# Nanobody design against an Hpt domain-containing protein

The target was an Hpt domain-containing protein from Alphaproteobacteria.

Target sequence: MTSESTWDESIVLDVAHLDGYTGGDTELAREVLKIFIDNAPSYLADLGDADCQSWRSSAHKLKGAARGIGAWRLARAAERAEFLGEPAANDDRRVAILKEMSARLEQLKERIQSF

Starting nanobody, numbered sequentially along the chain: QVQLVESGGSLVQPGGSLRLSCAASGRTSTILSAGWFRQAPGKEREFVAAIILLLGLTNYADSAKGRFTLSRDNTKNTVYLQMNSLKPDDTAVYYCAASKRLTNRLTEEQVAYWGQGTQVTVSS

Backbone model:
């Protein structure tokens, strides 16, 4: 059984984590979040288009980016995608986790807009 | 301040692979992006690849796309350049670069710290 990270999945965006990285620079934090959101479609597209051999690494990239900004809810979904390993292209679990990640990304976008 | 130590440069045959490493030490908390430039004999130094460290977002020069992969390990303050399908035209001194700018489209003017360079030679 693969052990999940200790992140609090209910947290859409951990502002304290991001403040720690940016040294309290709110404008830098907004730039980081803007860059993440501008690239979000590419993250999901790359994962959705991944073959079984590239699935884990594509999920890992999204997990890393989400973790970096403190988006624990999205990061957990990406971690679960990564744990699928090398699922076949028609594996129903791919479709399910992609839908979940998309929903959590939309929640994150809404949270960032009010930031 | 920040010191960058490169390693991994070597002589390799065309079609071969190399992995370059660049470890950062010192006051690394201000470094937001990192990457690689290279300089062939008689040519100006040129951009190869850069990464926004927090987000893992990479950008590659056209000459590197599809053959080189830039990655990082933030816990070790290290970036890696995996170079595959090497060609004689890849022969150069490769310089690690670190920047205080939040960009993966790095220019020389935006580089705050340079490594000493590591020689990569591709010849039969």
């Amino acid at each position: 059984m693969t052990s999940e990270s200790t992140w609090d999945e209910s947290i859409v965006l951990d502002v304290a984590h991001l403040d720690g990285y940016t040294g309290g620079d709110t404008e830098l934090a907004r730039e980081v979040l803007k860059i993440f959101i501008d690239n979000a479609p590419s993250y999901l597209a790359d994962l959705g288009d991944a073959d079984c051999q590239s699935w884990r690494s594509s999920a890992h990239k999204l997990k890393g980016a989400a973790r970096g900004i403190g988006a624990w809810r999205l990061a957990r979904a990406a971690e679960r995608a990564e744990f699928l390993g090398e699922p076949a292209a028609n594996d129903d679990r791919r479709v399910a986790i992609l839908k979940e990640m998309s929903a959590r990304l939309e929640q994150l976008k809404e949270r960032i807009q009010s930031f | 301040q920040v010191q960058l130590v490169e390693s991994g440069g070597s002589l390799v045959q065309p079609g071969g692979s190399l992995r370059l490493s660049c470890a950062a030490s010192g006051r690394t908390s201000t470094i937001l992006s990192a990457g690689w430039f290279r300089q062939a004999p008689g040519k100006e130094r040129e951009f190869v690849a850069a990464i926004i460290l927090l987000l893992g977002l990479t950008n590659y020069a056209d000459s590197a796309k599809g053959r080189f992969t830039l990655s990082r390990d933030n816990t070790k303050n290290t970036v890696y350049l995996q170079m595959n399908s090497l060609k004689p035209d890849d022969t150069a001194v490769y310089y690690c670069a670190a920047s205080k700018r939040l960009t993966n489209r790095l220019t020389e003017e935006q580089v705050a710290y340079w490594g000493q360079g590591t020689q990569v030679t591709v010849s039969s």

All structures and binding effects described here were computed, and none was measured.

## 1. L54P

The starting nanobody was the first template. Its L54, in CDR2, lay against target residues Y21, V32 and G68 and was replaced with proline. This was computed to be strongly unfavorable, and no reliable binding pose emerged. Proline has less reach than leucine and restricts the backbone, so it may have both removed packing and distorted the loop.

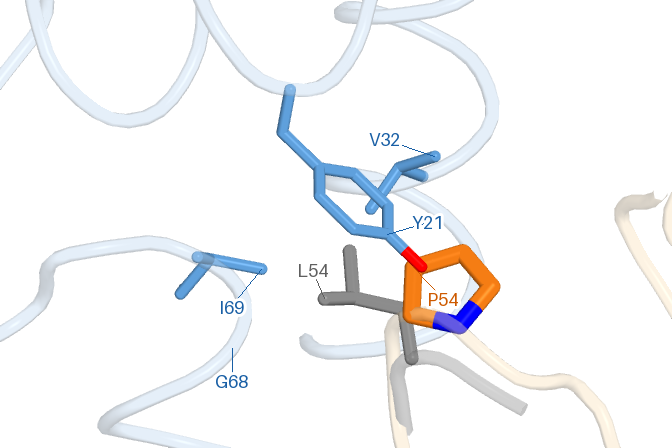
L54P beside target Y21, V32, G68 and I69, with the old side chain in gray, the new one in orange and the target's residues in blue. The close-ups each come from a single predicted structure, whose polar contacts are dashed; the description keeps to bonds found in a majority of the models.

## 2. L55M

Methionine replaced the nanobody's L55, which touched target V32, I35 and F36. The computed effect was unfavorable. M55 kept I35 and F36, lost V32 and reached A65 and I69. Its flexible, unbranched chain probably fitted this nonpolar patch less snugly than leucine.

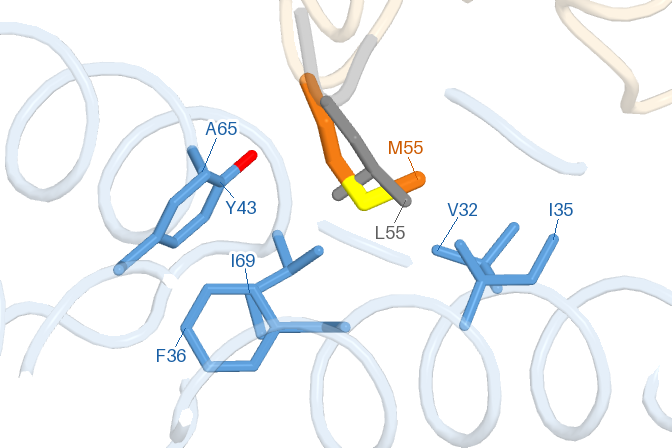
L55M with target V32, I35, F36, Y43, A65 and I69.

## 3. L54Y and L102Y

Two template leucines became tyrosines: L54, which contacted target Y21, V32 and G68, and L102 in CDR3, which contacted target E31, V32 and I35. Together they were computed to be unfavorable. The variant could not be placed on the target with confidence. Either ring may have been too bulky, but the two effects could not be separated.

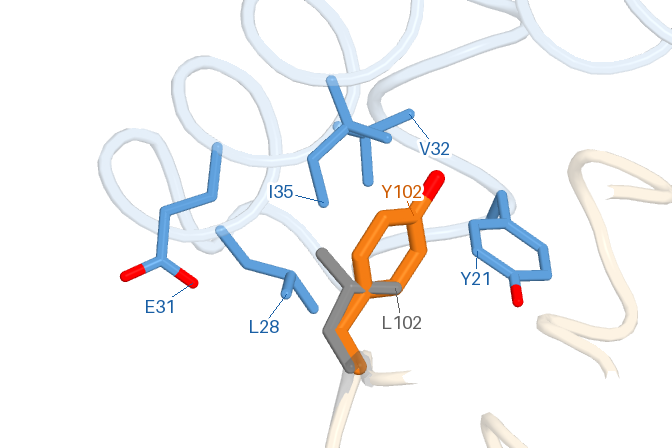
L102Y, laid onto the template's pose, with target Y21, L28, E31, V32 and I35.

## 4. L32I

In CDR1, the nanobody's L32 rested on target L28. Replacing it with isoleucine was computed to be unfavorable. I32 only grazed L28. Isoleucine branches closer to the backbone than leucine, which likely left less of its bulk within reach of the target.

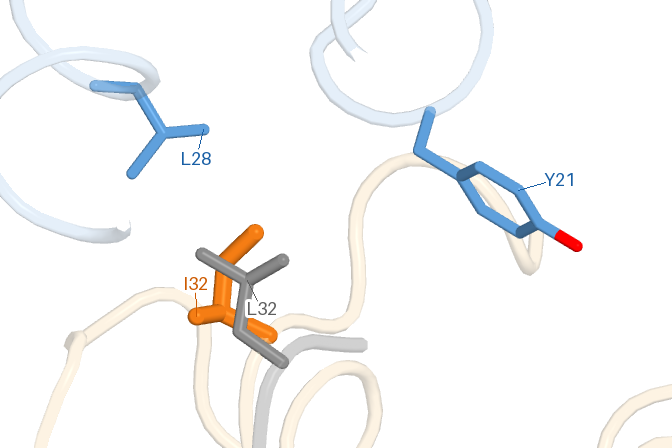
L32I near target Y21 and L28.

## 5. I52N

This step put asparagine in place of the CDR2 residue I52, which packed against target I35. The result was computed to be highly unfavorable, with no dependable pose. A polar amide is a poor partner for an isoleucine side chain, and burying it without hydrogen bonds was probably costly.

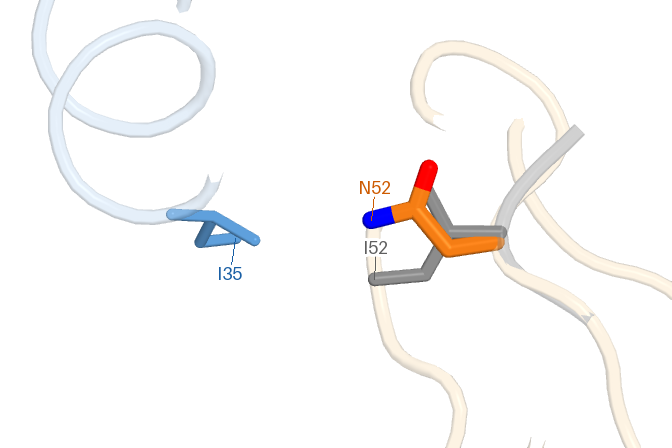
I52N, laid onto the template's pose, next to target I35.

## 6. L57F

The nanobody's L57, also in CDR2, touched target N39 and Y43 and was replaced with phenylalanine. The replacement was computed to be strongly favorable, and the variant became the template. F57 kept both contacts and added target I35, F36 and A65. The broad ring apparently filled nonpolar space that leucine had left open, next to two of the target's own aromatic residues.

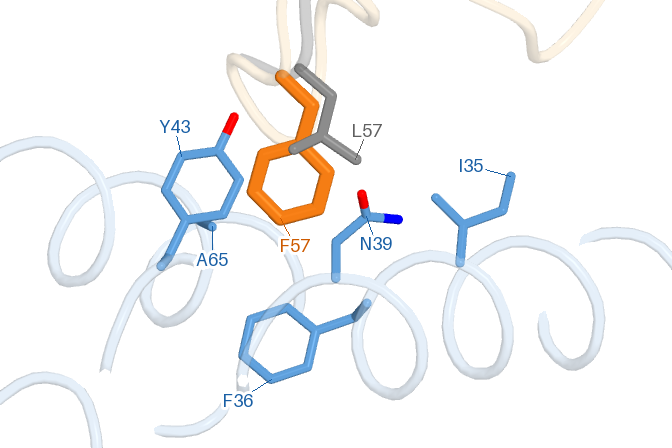
L57F among target I35, F36, N39, Y43 and A65.

## 7. F57T

Threonine then replaced the template's F57, which spanned target I35, F36, N39, Y43 and A65. By a wide margin, this was computed to be unfavorable. The pose became uncertain, presumably because a short, partly polar side chain could not cover the surface that the ring had occupied.

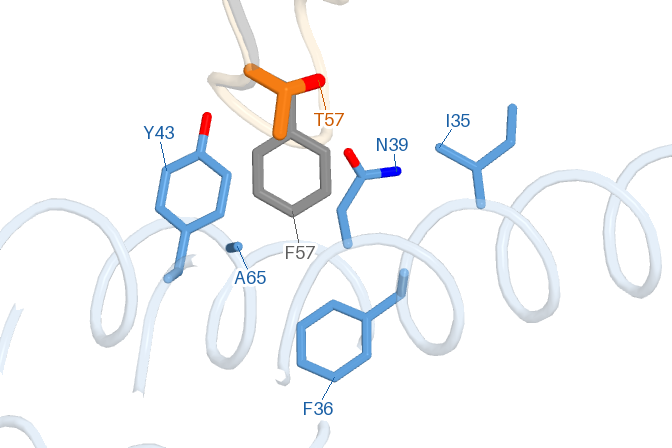
F57T, laid onto the template's pose, with target I35, F36, N39, Y43 and A65.

## 8. L55W

In this template, L55 contacted target I35 and F36. Tryptophan in its place was computed to be very unfavorable, and no convincing complex was obtained. The double ring was probably too large for the space against the target's helices.

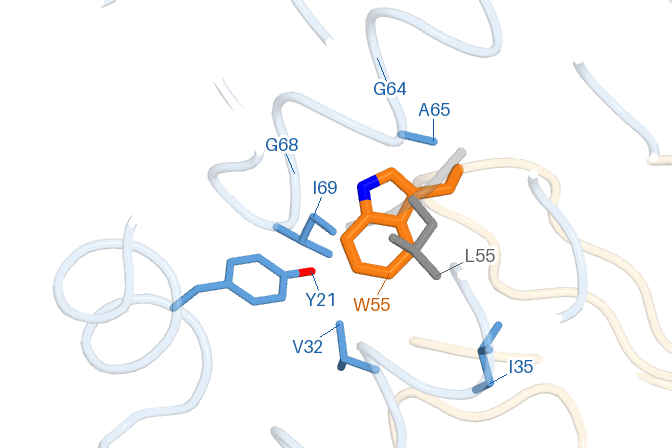
L55W with target Y21, V32, I35, G64, A65, G68 and I69.

## 9. I52V and L54M

This step shortened the nanobody's I52, which touched target I35, to valine, and turned L54, which touched target Y21 and G68, into methionine. The pair was computed to be strongly unfavorable.

V52 still met I35. M54 left G68, packed against target Y21, L28 and V32, and made a backbone hydrogen bond to Y21. Elsewhere, the nanobody's L55 gained target A65, and its T58 formed backbone and side-chain hydrogen bonds to target Y43. These added contacts did not explain the outcome, and neither replacement could be singled out.

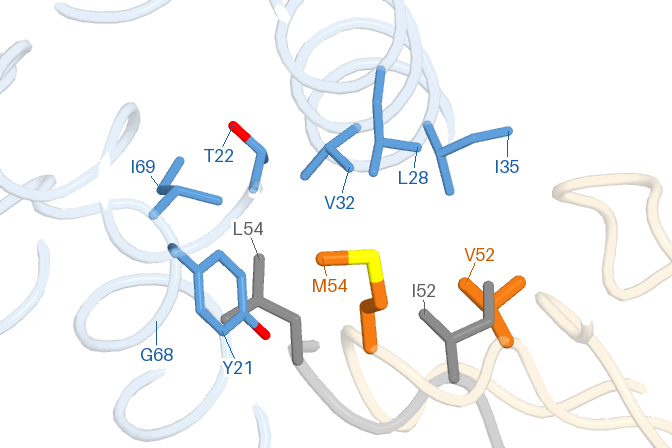
I52V and L54M with target Y21, T22, L28, V32, I35, G68 and I69.

## 10. L54W

Tryptophan replaced the template's L54, the residue against target Y21 and G68. The computed effect was large and unfavorable. W54 nevertheless touched target L18, Y21, T22, V32 and G68 and hydrogen-bonded to the G68 backbone, while the nanobody's L55 gained target A65. The contacts alone gave no reason for the loss, although fitting so large a ring may have strained the loop.

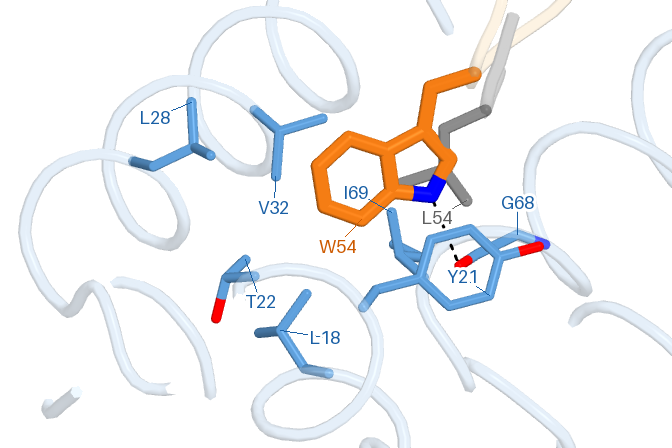
L54W with target L18, Y21, T22, L28, V32, G68 and I69.

## 11. T58Y

The nanobody's T58, in CDR2, only brushed target Y43. Replacing it with tyrosine was computed to be highly unfavorable and left the binding pose unresolved. So slight a contact did not account for the size of the effect. The ring may have disturbed the loop that held the neighboring F57.

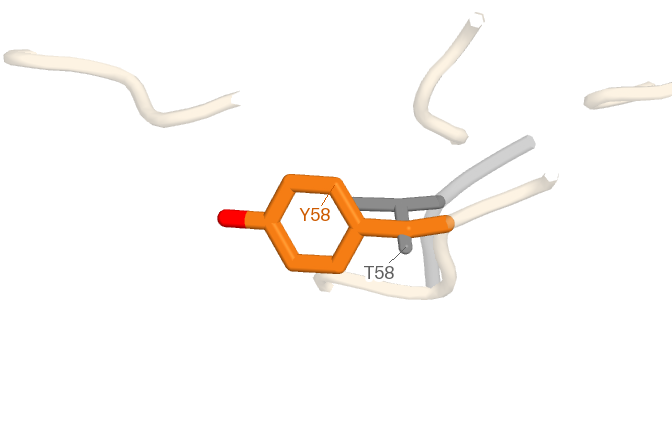
T58Y, with no target residue close enough to be drawn.

## 12. L54I and A112D

Isoleucine replaced the template's L54, which lay on target Y21 and G68, and aspartate replaced A112, a CDR3 residue with no stable target contact. The combination was computed to be favorable, and both replacements passed into the template.

I54 kept Y21 and G68 and added target V32, while D112 still had no lasting contact. A compact, branched side chain may have suited the site at 54, but an indirect effect of D112 could not be excluded.

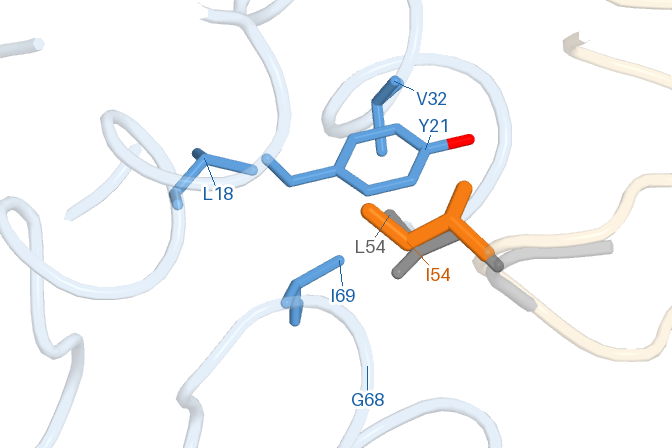
L54I with target L18, Y21, V32, G68 and I69.

## 13. L32H

By this step, the nanobody's L32 touched both Y21 and L28 of the target. Histidine here was computed to be favorable and was carried forward in the template. H32 preserved both packing contacts and added a hydrogen bond to Y21, and the nanobody's L102 gained target L28. The imidazole likely helped by offering a flat packing face together with a polar partner for the tyrosine.

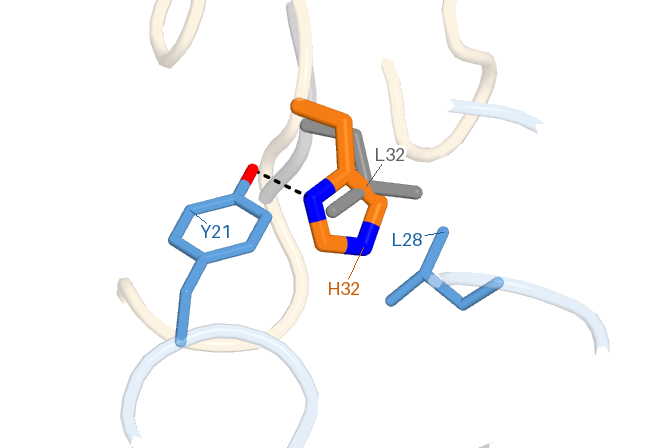
L32H beside target Y21 and L28.

## 14. I52F

Phenylalanine was tried in place of the nanobody's I52, still in contact with target I35. It was computed to be strongly unfavorable, and no trustworthy pose was found. Taken with the asparagine result, this suggested that the position needed a side chain both nonpolar and modest in size.

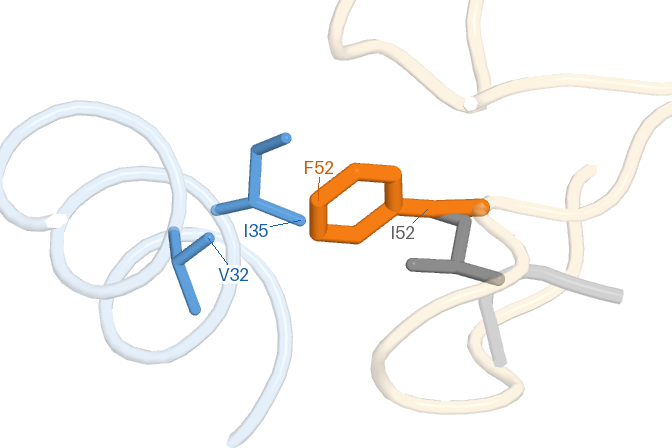
I52F near target V32 and I35.

## 15. F57P

Proline replaced the template's F57, the ring against target I35, F36, N39, Y43 and A65. This was computed to be unfavorable to a large degree. P57 reached only N39, and the nanobody's H32 and L102 both lost their packing on target L28. Removing the ring and constraining the backbone seemed to loosen the interface well beyond the replaced residue.

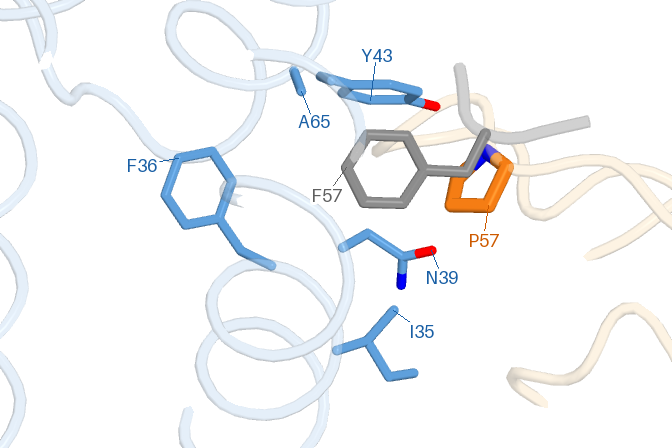
F57P with target I35, F36, N39, Y43 and A65.

## 16. L55F and L102F

Two nanobody leucines became phenylalanines: L55, then touching target I35, F36 and A65, and L102, touching target L28, E31, V32 and I35. The double replacement was computed to be very unfavorable, with no well-defined pose. Crowding was plausible at either site, but this step could not show how much each contributed.

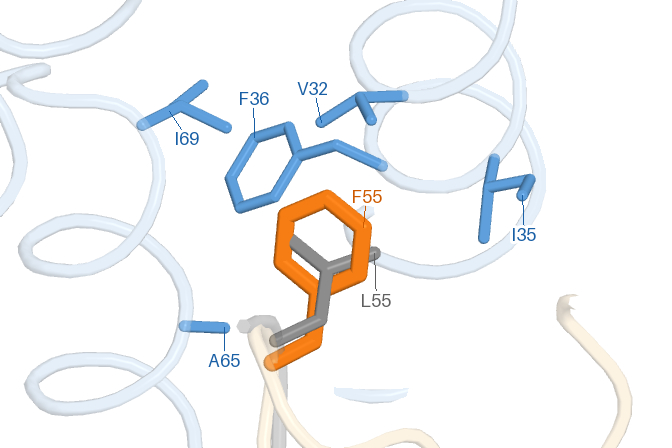
L55F with target V32, I35, F36, A65 and I69.

## 17. L102G

Glycine removed the side chain of the template's L102, which covered target L28, E31, V32 and I35. The change was computed to be strongly unfavorable. G102 made only a backbone hydrogen bond to E31, and the nanobody's R101 formed a salt bridge with the same glutamate. These polar contacts apparently could not make up for the lost hydrophobic packing.

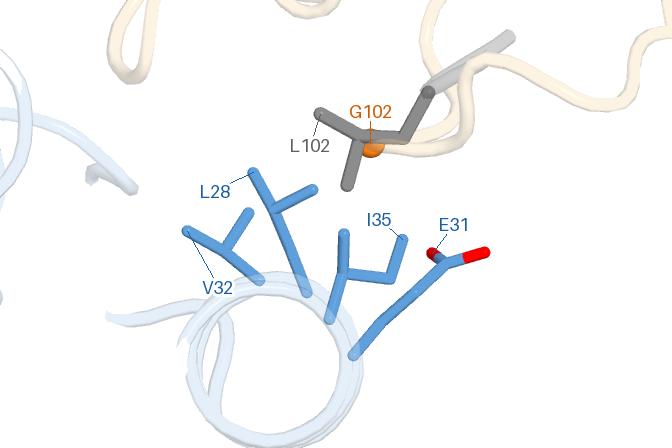
L102G with target L28, E31, V32 and I35.

## 18. L102F

The nanobody's L102, against target L28, E31, V32 and I35, was replaced with phenylalanine on its own. A large unfavorable effect was computed. F102 kept all of those partners and added target Y21, but the nanobody's H32 lost target L28. The ring may have crowded H32, whose target partners it now shared. This replacement alone could have accounted for step 16, leaving the effect of L55F unknown.

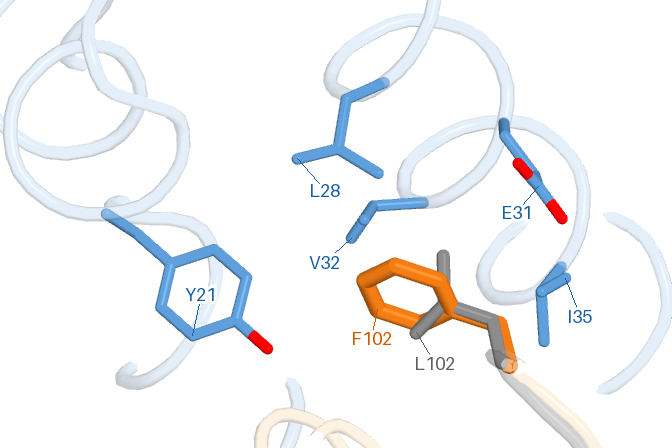
L102F with target Y21, L28, E31, V32 and I35.

## 19. F57V

Valine replaced the template's F57, which contacted target I35, F36, N39, Y43 and A65. The outcome was computed to be unfavorable. V57 retained only N39. Although nonpolar, valine was probably too short to reach the rest of the patch, in keeping with the other small residues tried here.

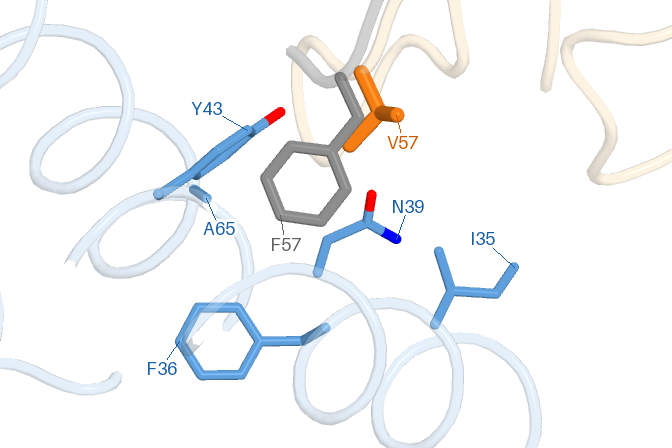
F57V with target I35, F36, N39, Y43 and A65.

## What the predictions favored

The best design was the template from step 13, carrying L32H, L54I, L57F and A112D. Relative to the starting nanobody it was computed to be strongly favorable, and its interface was predicted with confidence.

Final nanobody: QVQLVESGGSLVQPGGSLRLSCAASGRTSTIHSAGWFRQAPGKEREFVAAIILILGFTNYADSAKGRFTLSRDNTKNTVYLQMNSLKPDDTAVYYCAASKRLTNRLTEEQVDYWGQGTQVTVSS

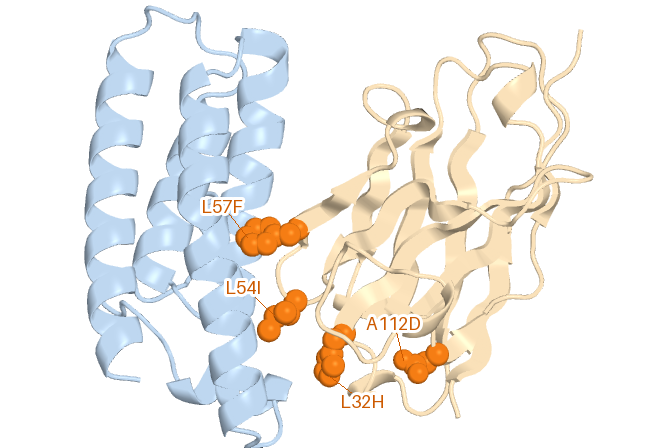
The whole final complex, with the target in pale blue, the nanobody in pale orange and the side chains that differ from the start as orange spheres.

The predictions favored close packing on a largely nonpolar, helical face of the target, mostly through CDR2. Nanobody position 57 called for a large hydrophobic ring, with phenylalanine covering target I35, F36, N39, Y43 and A65. At position 32, histidine was preferred, packing on target Y21 and L28 and hydrogen-bonding to Y21.

The remaining interface positions favored medium-sized, branched aliphatic side chains. These were I52 against target I35, L55 against target I35, F36 and A65, and L102 against target L28, E31, V32 and I35. I54, against target Y21, V32 and G68, fitted this pattern, though its predicted benefit was never separated from that of A112D.

The predictions argued against aromatic rings at nanobody positions 52, 54, 55, 58 and 102, and against proline at 54 or 57. They also disfavored small residues at 57 or 102, asparagine at 52, methionine at 55 and isoleucine at 32. Extra contacts were no guarantee of better predicted binding, and a side chain's fit to its site appeared to matter more.